# Swap by swap: a nanobody against a winged helix-turn-helix protein

The target is a winged helix-turn-helix domain-containing protein from Pseudomonas: MTTTIQSSSSSAQRARLLARLQLGPIDTLTARRELNILMPAARIKELKERGNPISKQSISMTDEQGRTHHGIALYYLTQTGE

The starting nanobody, numbered sequentially along its chain: EVQLVESGGGVVQPGGSLRLSCAASGFTISSYNLYWYRQAAGIERELIATIRNSGTIAYVDSVKGRFTISRDNSENTMYLQMNSLRAEDTGLYYCARSEPLNNGKMYWGQGTLVTVSS

A model of the two together, with the target as the first chain:
């Protein structure tokens, strides 16, 4: 069994995540569900190592089922203003 | 033309309240994800709350329980009710809209200043 798929998949996941971050903040639940990224935090760490300034906040959010999730990581490109 | 105009900032004592408004023009606020950010001197702009086009609301932990985001679609205006204000809440408060298909830029308002001082 190979690790090659995982390595190629990680590069594709980083590309999807970075493109999505250009459009605004994204939480880990959405990254898993909509971008098919199993470990968003690992991909974020890799993107930061590659020079992408990314901010992280801990949020609470309520899903469509009315359930409130606490301690969810939310990521966005660091906004320095002017 | 897309515009966002914040208002309602001011000087308050710790423990006080303020209500910020974000009046939008050039788009329908219910069609976009909207955000509140704040910026203290010398720091990056910090996300504090979001309201999605679906109505889903999220808050960062530092403001949860103290701040309430809402919108009035008939007035095309988003609000931020800020209670139990503290000195660390001092800063410029911006509303923002994502730009889903171009250049990666968000649309920003000009900001409204909130000062919490004893």
């Amino acid at each position: 069994m190979t690790t090659t798929i995982q390595s190629s998949s990680s590069s594709a996941q980083r590309a999807r995540l970075l493109a999505r971050l250009q459009l605004g903040p994204i939480d880990t639940l959405t990254a898993r569900r909509e971008l098919n990224i199993l470990m968003p935090a690992a991909r974020i760490k890799e993107l930061k190592e590659r020079g992408n300034p990314i901010s992280k906040q801990s949020i609470s959010m309520t899903d469509e089922q009315g359930r409130t999730h606490h301690g969810i990581a939310l990521y966005y490109l660091t906004q320095t203003g002017e | 033309e897309v515009q966002l105009v914040e208002s309602g900032g001011g000087v308050v004592q710790p423990g006080g309240s303020l209500r910020l408004s974000c009046a939008a023009s050039g788009f329908t606020i219910s069609s976009y994800n909207l955000y509140w950010y704040r910026q203290a001197a010398g720091i990056e702009r910090e996300l504090i709350a979001t309201i999605r086009n679906s109505g889903t609301i999220a808050y960062v932990d530092s403001v949860k329980g103290r701040f309430t985001i809402s919108r009035d679609n008939s007035e095309n205006t988003m609000y931020l009710q800020m209670n139990s204000l503290r000195a660390e809440d001092t800063g410029l408060y911006y509303c923002a809209r994502s730009e889903p298909l171009n250049n990666g830029k968000m649309y920003w308002g000009q900001g409204t200043l909130v000062t919490v001082s004893s």

The structures and binding effects described here may be plausible, but all are computed, not measured.

## Trial 1: T56->Y/P100->D/G104->K

What happens with an aromatic ring in CDR2 and two new charges in CDR3?

Prediction: The variant comes out far behind. In the starting design, binder T56, P100 and G104 only graze target T62, L23 and Q22, respectively. The variant cannot be placed reliably on the target, and those light contacts do not explain why.

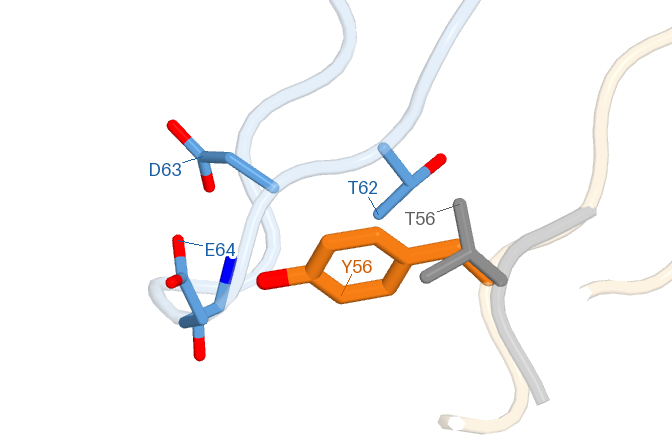
T56->Y beside target T62, D63 and E64, with the old side chain gray, the new one orange and target residues blue. Only one of the repeated predictions is pictured each time, with dashes for its possible hydrogen bonds; the discussion ignores those that don't recur across predictions.

## Trial 2: I57->A/S98->W/N102->L

How does a trimmed CDR2 side chain combine with a more hydrophobic CDR3?

Prediction: The combination is computed to be highly unfavorable. Binder I57 lies lightly against the target's S60–T62 strand, S98 brushes target L23, and N102 has no steady partner. After the swaps, no dependable complex remains to show which is responsible.

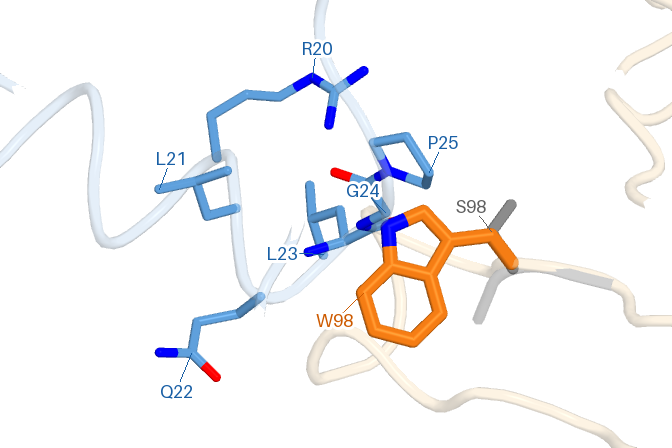
S98->W, overlaid on the parent's pose, near target R20 through P25.

## Trial 3: I57->T/E99->R/N103->S

What about a polar residue at 57, a charge reversal at 99 and a shorter side chain at 103?

Prediction: This set comes out ahead and becomes the parent sequence. The swapped residues touch the target only lightly, but nearby, binder N102 now packs against target Q22 and G104 forms a backbone hydrogen bond with it. Framework L47 gains target P25, while binder Q39 and K64 lose hydrogen bonds. Better seating of CDR3 on the target helix may account for the gain.

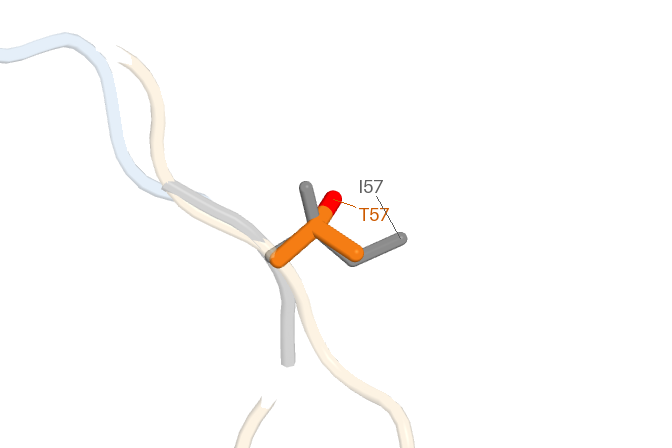
The binder's I57->T swap.

## Trial 4: T57->A/S98->H/G104->P

How do alanine in CDR2 and two ring-shaped side chains in CDR3 fare?

Prediction: They are predicted to be severely damaging, leaving no convincing complex. In the parent sequence, S98 hydrogen-bonds to the backbone of target L23, and G104 bonds through its own backbone to target Q22. Proline lacks an amide hydrogen and restricts the backbone, so it could disrupt this arrangement.

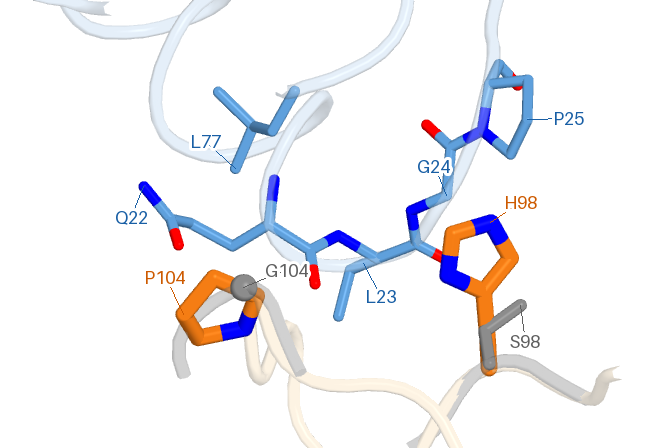
S98->H/G104->P, overlaid on the parent's pose, with target Q22 through P25 and L77.

## Trial 5: S103->A/G104->H

What follows from removing a hydroxyl at 103 and adding an imidazole at 104?

Prediction: The pair comes out behind. Neither new residue holds a steady contact, so the bonds from binder 104 to target Q22 vanish. Binder S98 and N102 lose their contacts too. Binder R99 picks up hydrogen bonds to target Q22 and L23, apparently too little compensation.

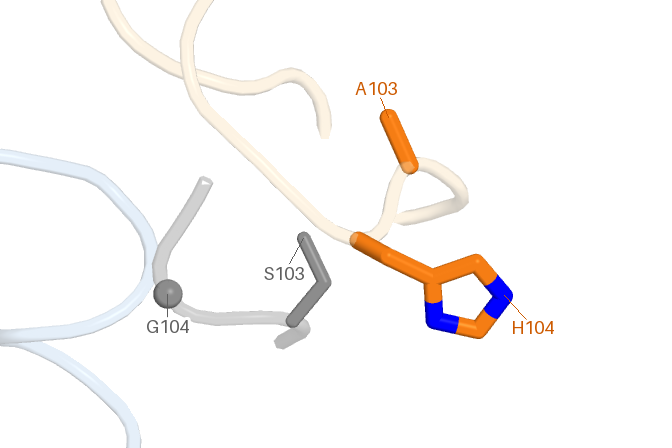
S103->A/G104->H, with the parent overlaid on the variant's pose.

## Trial 6: Y35->F/Y59->W

Can other aromatics stand in for two interface tyrosines?

Prediction: The exchange is computed to be strongly unfavorable. In the parent sequence, CDR1's Y35 rests on target P25, and CDR2's Y59 pairs backbone to backbone with target S60. The variant has no reliable placement, which could reflect the missing hydroxyl, the larger ring or both.

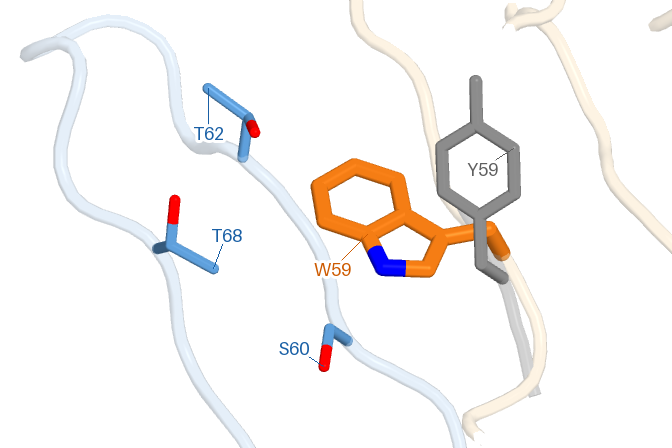
Y59->W beside target S60, T62 and T68.

## Trial 7: Y35->W/L101->F/N102->I

What does extra hydrophobic bulk do in CDR1 and CDR3?

Prediction: The design falls far behind, and its position on the target becomes uncertain. The swaps alter binder Y35 against target P25, L101 near target L23, and N102 against target Q22. Tryptophan may be too large for the tyrosine's place, though it is not tested alone.

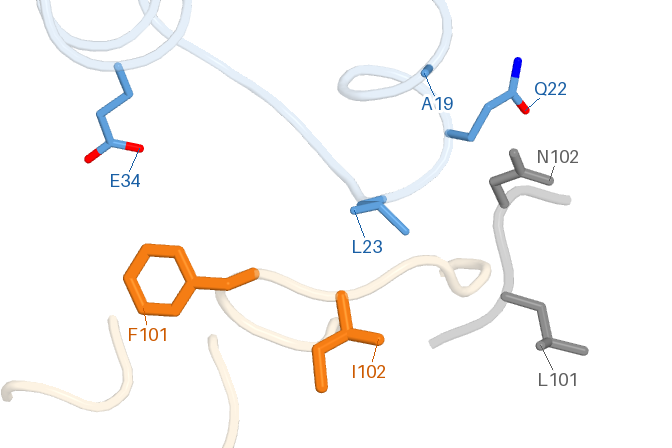
L101->F/N102->I, overlaid on the parent's pose, near target A19, Q22, L23 and E34.

## Trial 8: L101->I/G104->T

How does CDR3 respond to two beta-branched residues?

Prediction: These swaps are predicted to be damaging. Binder I101 stays in loose contact with the target helix, while T104 trades glycine's backbone bonds to target Q22 for packing on target L77. Binder N102 also leaves Q22, and L47 leaves target P25. New contacts from binder D61 to target I59 and S60 seem not to offset this.

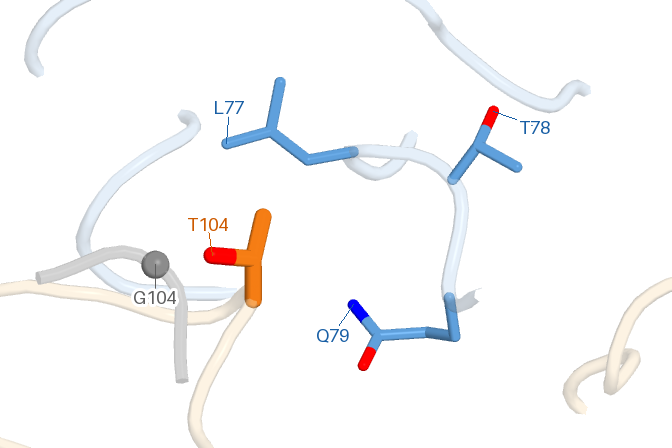
G104->T near target L77, T78 and Q79, with the parent overlaid on the variant's pose.

## Trial 9: T57->I/N102->L

What if isoleucine returns to 57 while leucine replaces the amide at 102?

Prediction: The result is computed to be unfavorable. Binder 57 skims the same strand as before, but L102 loses asparagine's packing on target Q22, and G104's bonds to Q22 disappear. That release probably outweighs a new salt bridge between binder R52 and target D27.

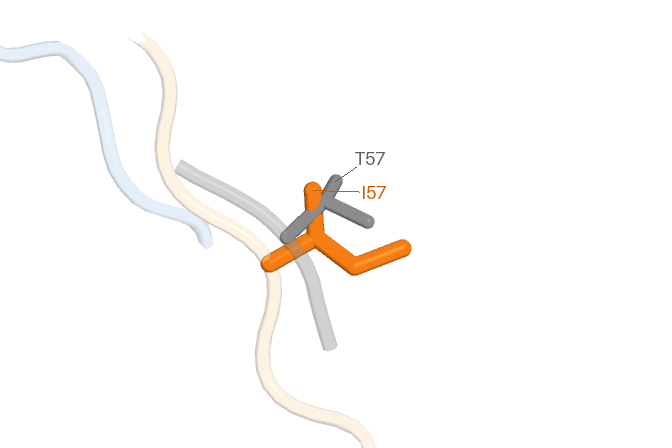
The binder's T57->I swap.

## Trial 10: A58->F/P100->V/L101->Y

What comes of aromatics at 58 and 101, with valine replacing a CDR3 proline?

Prediction: The trio comes out far behind, with no trustworthy bound structure. The parent's small A58 packs against target M61, while P100 and L101 brush target L23. A phenyl ring at 58 might push apart the neighboring paired backbones.

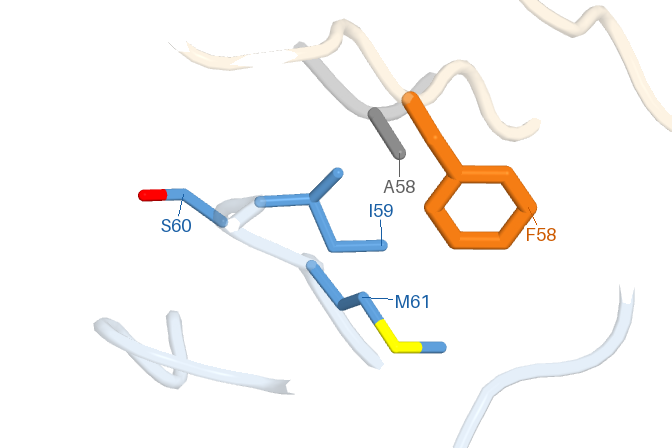
A58->F beside target I59, S60 and M61.

## Trial 11: S98->W/L101->I

How does tryptophan at 98 do alongside a conservative swap at 101?

Prediction: This variant comes out behind. Binder W98 packs across target L23, G24 and P25 but gives up serine's hydrogen bond to the L23 backbone. Binder I101 grazes L23 much as leucine does. The added surface may be worth less than the small polar contact it replaces.

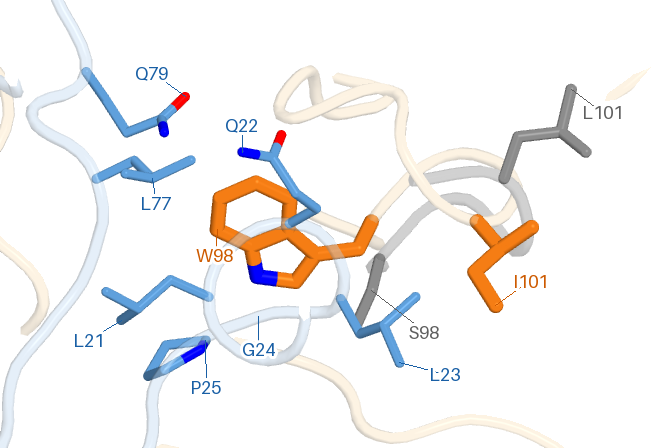
S98->W/L101->I with target L21 through P25, L77 and Q79.

## Trial 12: A58->V/P100->A

What do two modest aliphatic swaps do?

Prediction: They are predicted to be very damaging. The parent's contacts, A58 with target M61 and P100 faintly with target L23, give way to an unresolved interface. Even valine may crowd position 58, although losing proline could also reshape CDR3.

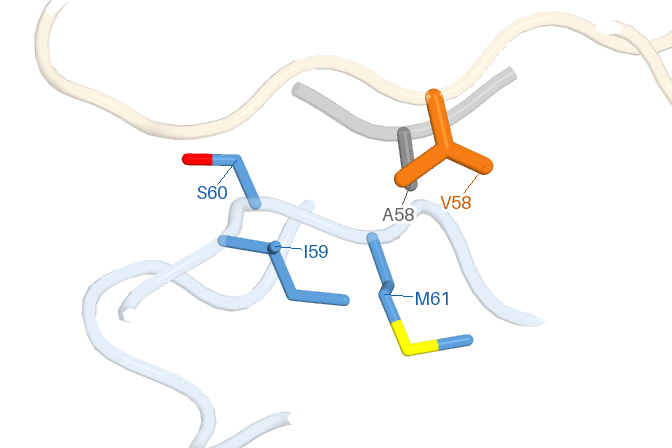
A58->V beside target I59, S60 and M61.

## Trial 13: Y35->M/S98->R

How do long, flexible side chains suit positions 35 and 98?

Prediction: Together they are computed to be highly unfavorable, and no credible complex emerges. The binder loses both the ring that rests on target P25 and the hydroxyl that bonds to target L23. Methionine and arginine probably reproduce neither geometry.

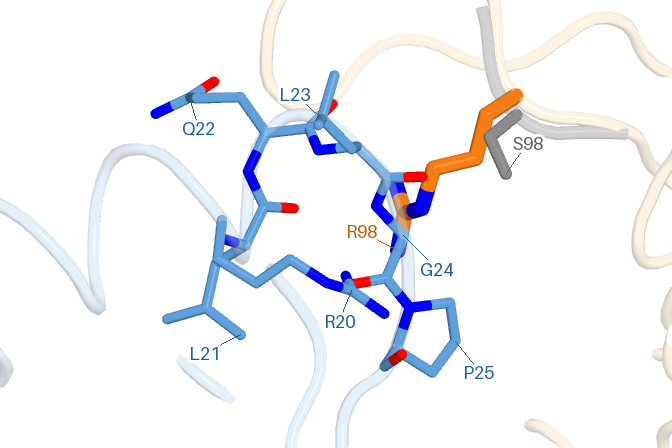
S98->R, overlaid on the parent's pose, near target R20 through P25.

## Trial 14: R99->G/S103->N

What happens when 99 loses its side chain and 103 returns to asparagine?

Prediction: The pair is predicted to be advantageous and gives the new parent sequence. Where R99 only brushes target L23, G99 makes a backbone hydrogen bond with it, perhaps helped by glycine's flexibility. Binder N103 loses serine's light touch on target Q22.

Elsewhere, binder R52 gains a salt bridge to target D27 and a hydrogen bond to target T30, and binder M106 packs on target G24. These gains appear to outweigh the loss of S98's hydrogen bond, N102's packing and G104's backbone pairing.

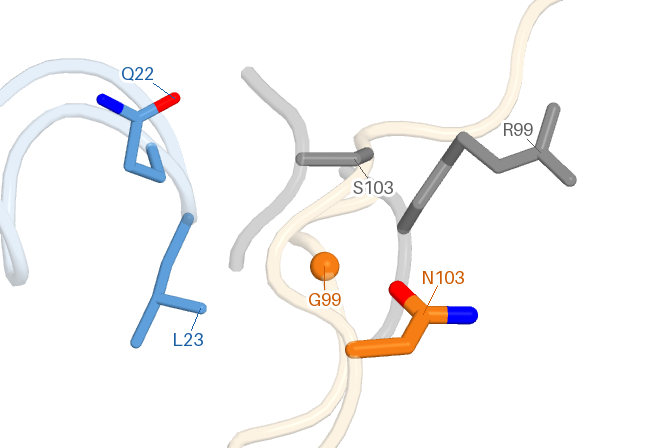
R99->G/S103->N near target Q22 and L23.

## Trial 15: Y35->F/G104->R

What is the effect of phenylalanine at 35 with arginine at 104?

Prediction: The variant lands far behind, without a reliable bound arrangement. In the parent sequence, Y35 sits on target P25 and G104 now just skims target Q22 and L23. Both Y35->F and a positive charge at 104 appear in earlier heavy losses, so either could contribute.

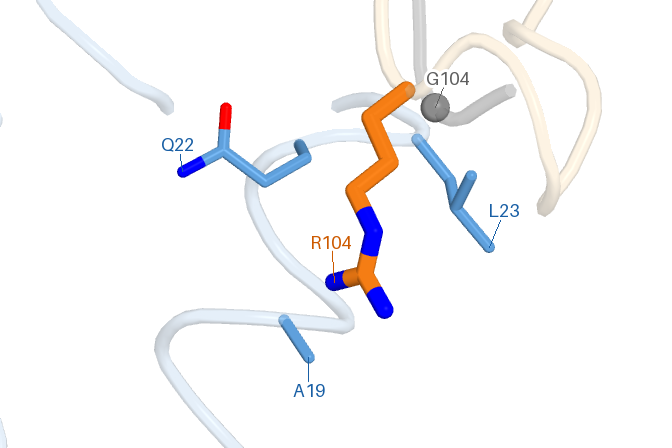
G104->R beside target A19, Q22 and L23.

## Trial 16: T57->L/P100->L/G104->M

How do two leucines and a methionine fare across CDR2 and CDR3?

Prediction: They are computed to be favorable and are carried into the parent sequence. Binder M104 packs against target A19, Q22 and L23, a helix face that glycine scarcely reaches. Binder L57 keeps the backbone bond to target T62, L100 still only grazes target L23, and M106 loses contact with target P25. Methionine's flexible, nonpolar chain is the likeliest source of the gain, but no variant isolates it.

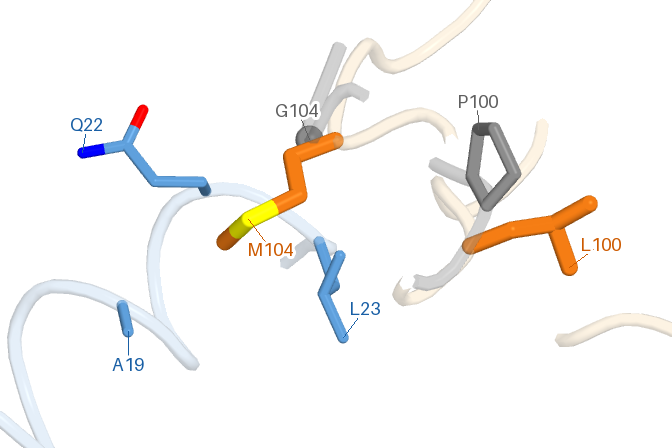
P100->L/G104->M with target A19, Q22 and L23.

## Trial 17: R52->K/S54->E/T56->L

What does CDR2 make of a different base, a new acid and a leucine?

Prediction: This set comes out behind. Binder K52 keeps the hydrogen bond to target T30, but loses the salt bridge to target D27 and sits near the like charge of target R33. Binder E54 lacks serine's faint contact with target E64, L56 gains packing on target M61, and M104 slips off target A19. Poorer charge pairing is a plausible cause.

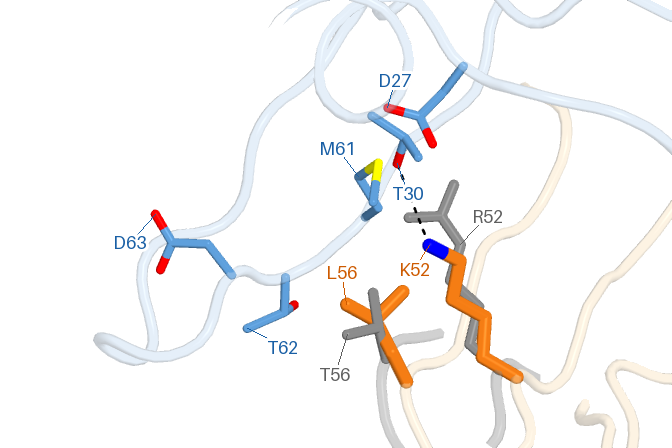
R52->K/T56->L with target D27, T30, M61, T62 and D63.

## Trial 18: S54->N/L57->M/A58->W

What if CDR2 takes an amide, a thioether and an indole?

Prediction: The swaps are predicted to be severely damaging, with no dependable placement. In the parent sequence, S54 grazes target E64, L57 bonds to the backbone of target T62, and A58 meets target M61. As with phenylalanine and valine, crowding at 58 is a reasonable suspicion.

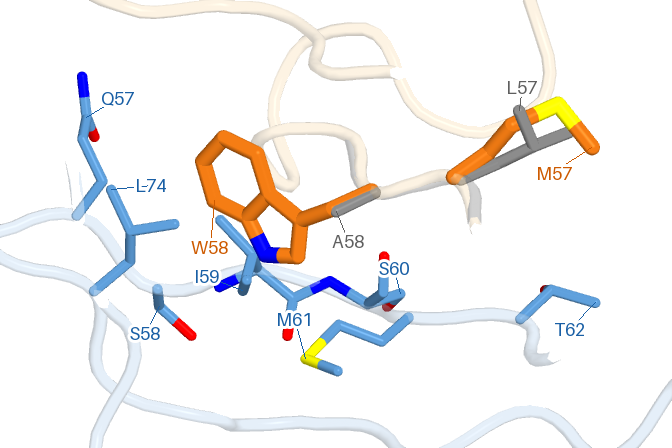
L57->M/A58->W, overlaid on the parent's pose, near target Q57 through T62 and L74.

## Trial 19: G55->K/S98->F/L101->K

How do lysines in CDR2 and CDR3 combine with phenylalanine at 98?

Prediction: The design comes out far behind, and its interface cannot be modelled with confidence. The parent's G55 lies near target E64, while S98 brushes target L23 and L101 packs against it. Putting a charge and a bulky ring beside that leucine may spoil the nonpolar fit.

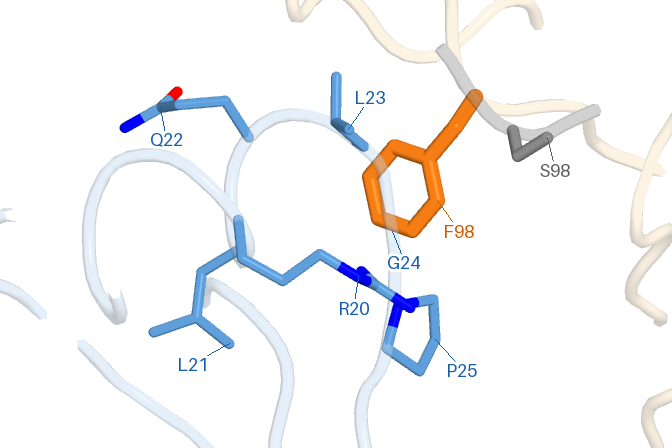
S98->F, overlaid on the parent's pose, near target R20 through P25.

## The resulting design: I57->L/E99->G/P100->L/G104->M

The best design of the series is the one from trial 16: EVQLVESGGGVVQPGGSLRLSCAASGFTISSYNLYWYRQAAGIERELIATIRNSGTLAYVDSVKGRFTISRDNSENTMYLQMNSLRAEDTGLYYCARSGLLNNMKMYWGQGTLVTVSS

It comes out far ahead of the start in the prediction, with moderate confidence in its modelled interface.

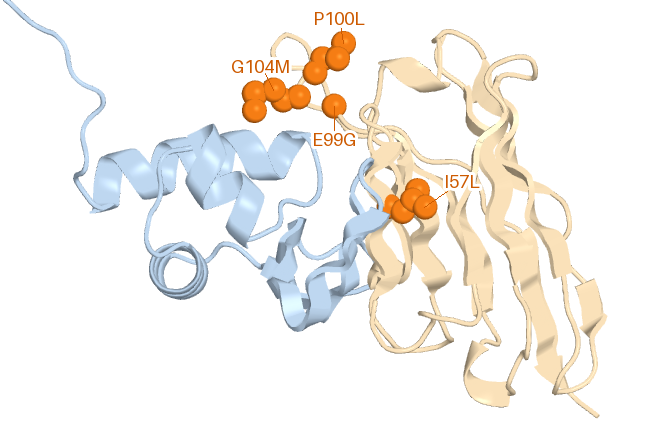
The whole final complex, with the target pale blue, the binder pale orange and side chains that differ from the start as orange spheres.

## What this target wants from a binder

The predictions favor backbone pairing along the target's strand, with binder L57, Y59 and D61 bonding to target T62, S60 and S58. Within that stretch they favor a small alanine at 58, against target M61. Arginine appears to suit binder 52, where it reaches both target D27 and T30.

The framework carries much of the remaining interface. Binder Y37 and L47 offer aromatic and aliphatic surface to target Y76, E44 and E46 hydrogen-bond to target S55 and Q57, and R45 and W108 pack on target Q79. In CDR1, tyrosine is favored at 35, against target P25.

Around target L23, the preferred CDR3 combines glycine at 99 with nonpolar L101, M104 and M106. The predictions argue against enlarging A58 or S98, replacing Y35, or placing positive charge at 101 or 104. Because every trial combines swaps, these preferences are inferred patterns rather than isolated effects.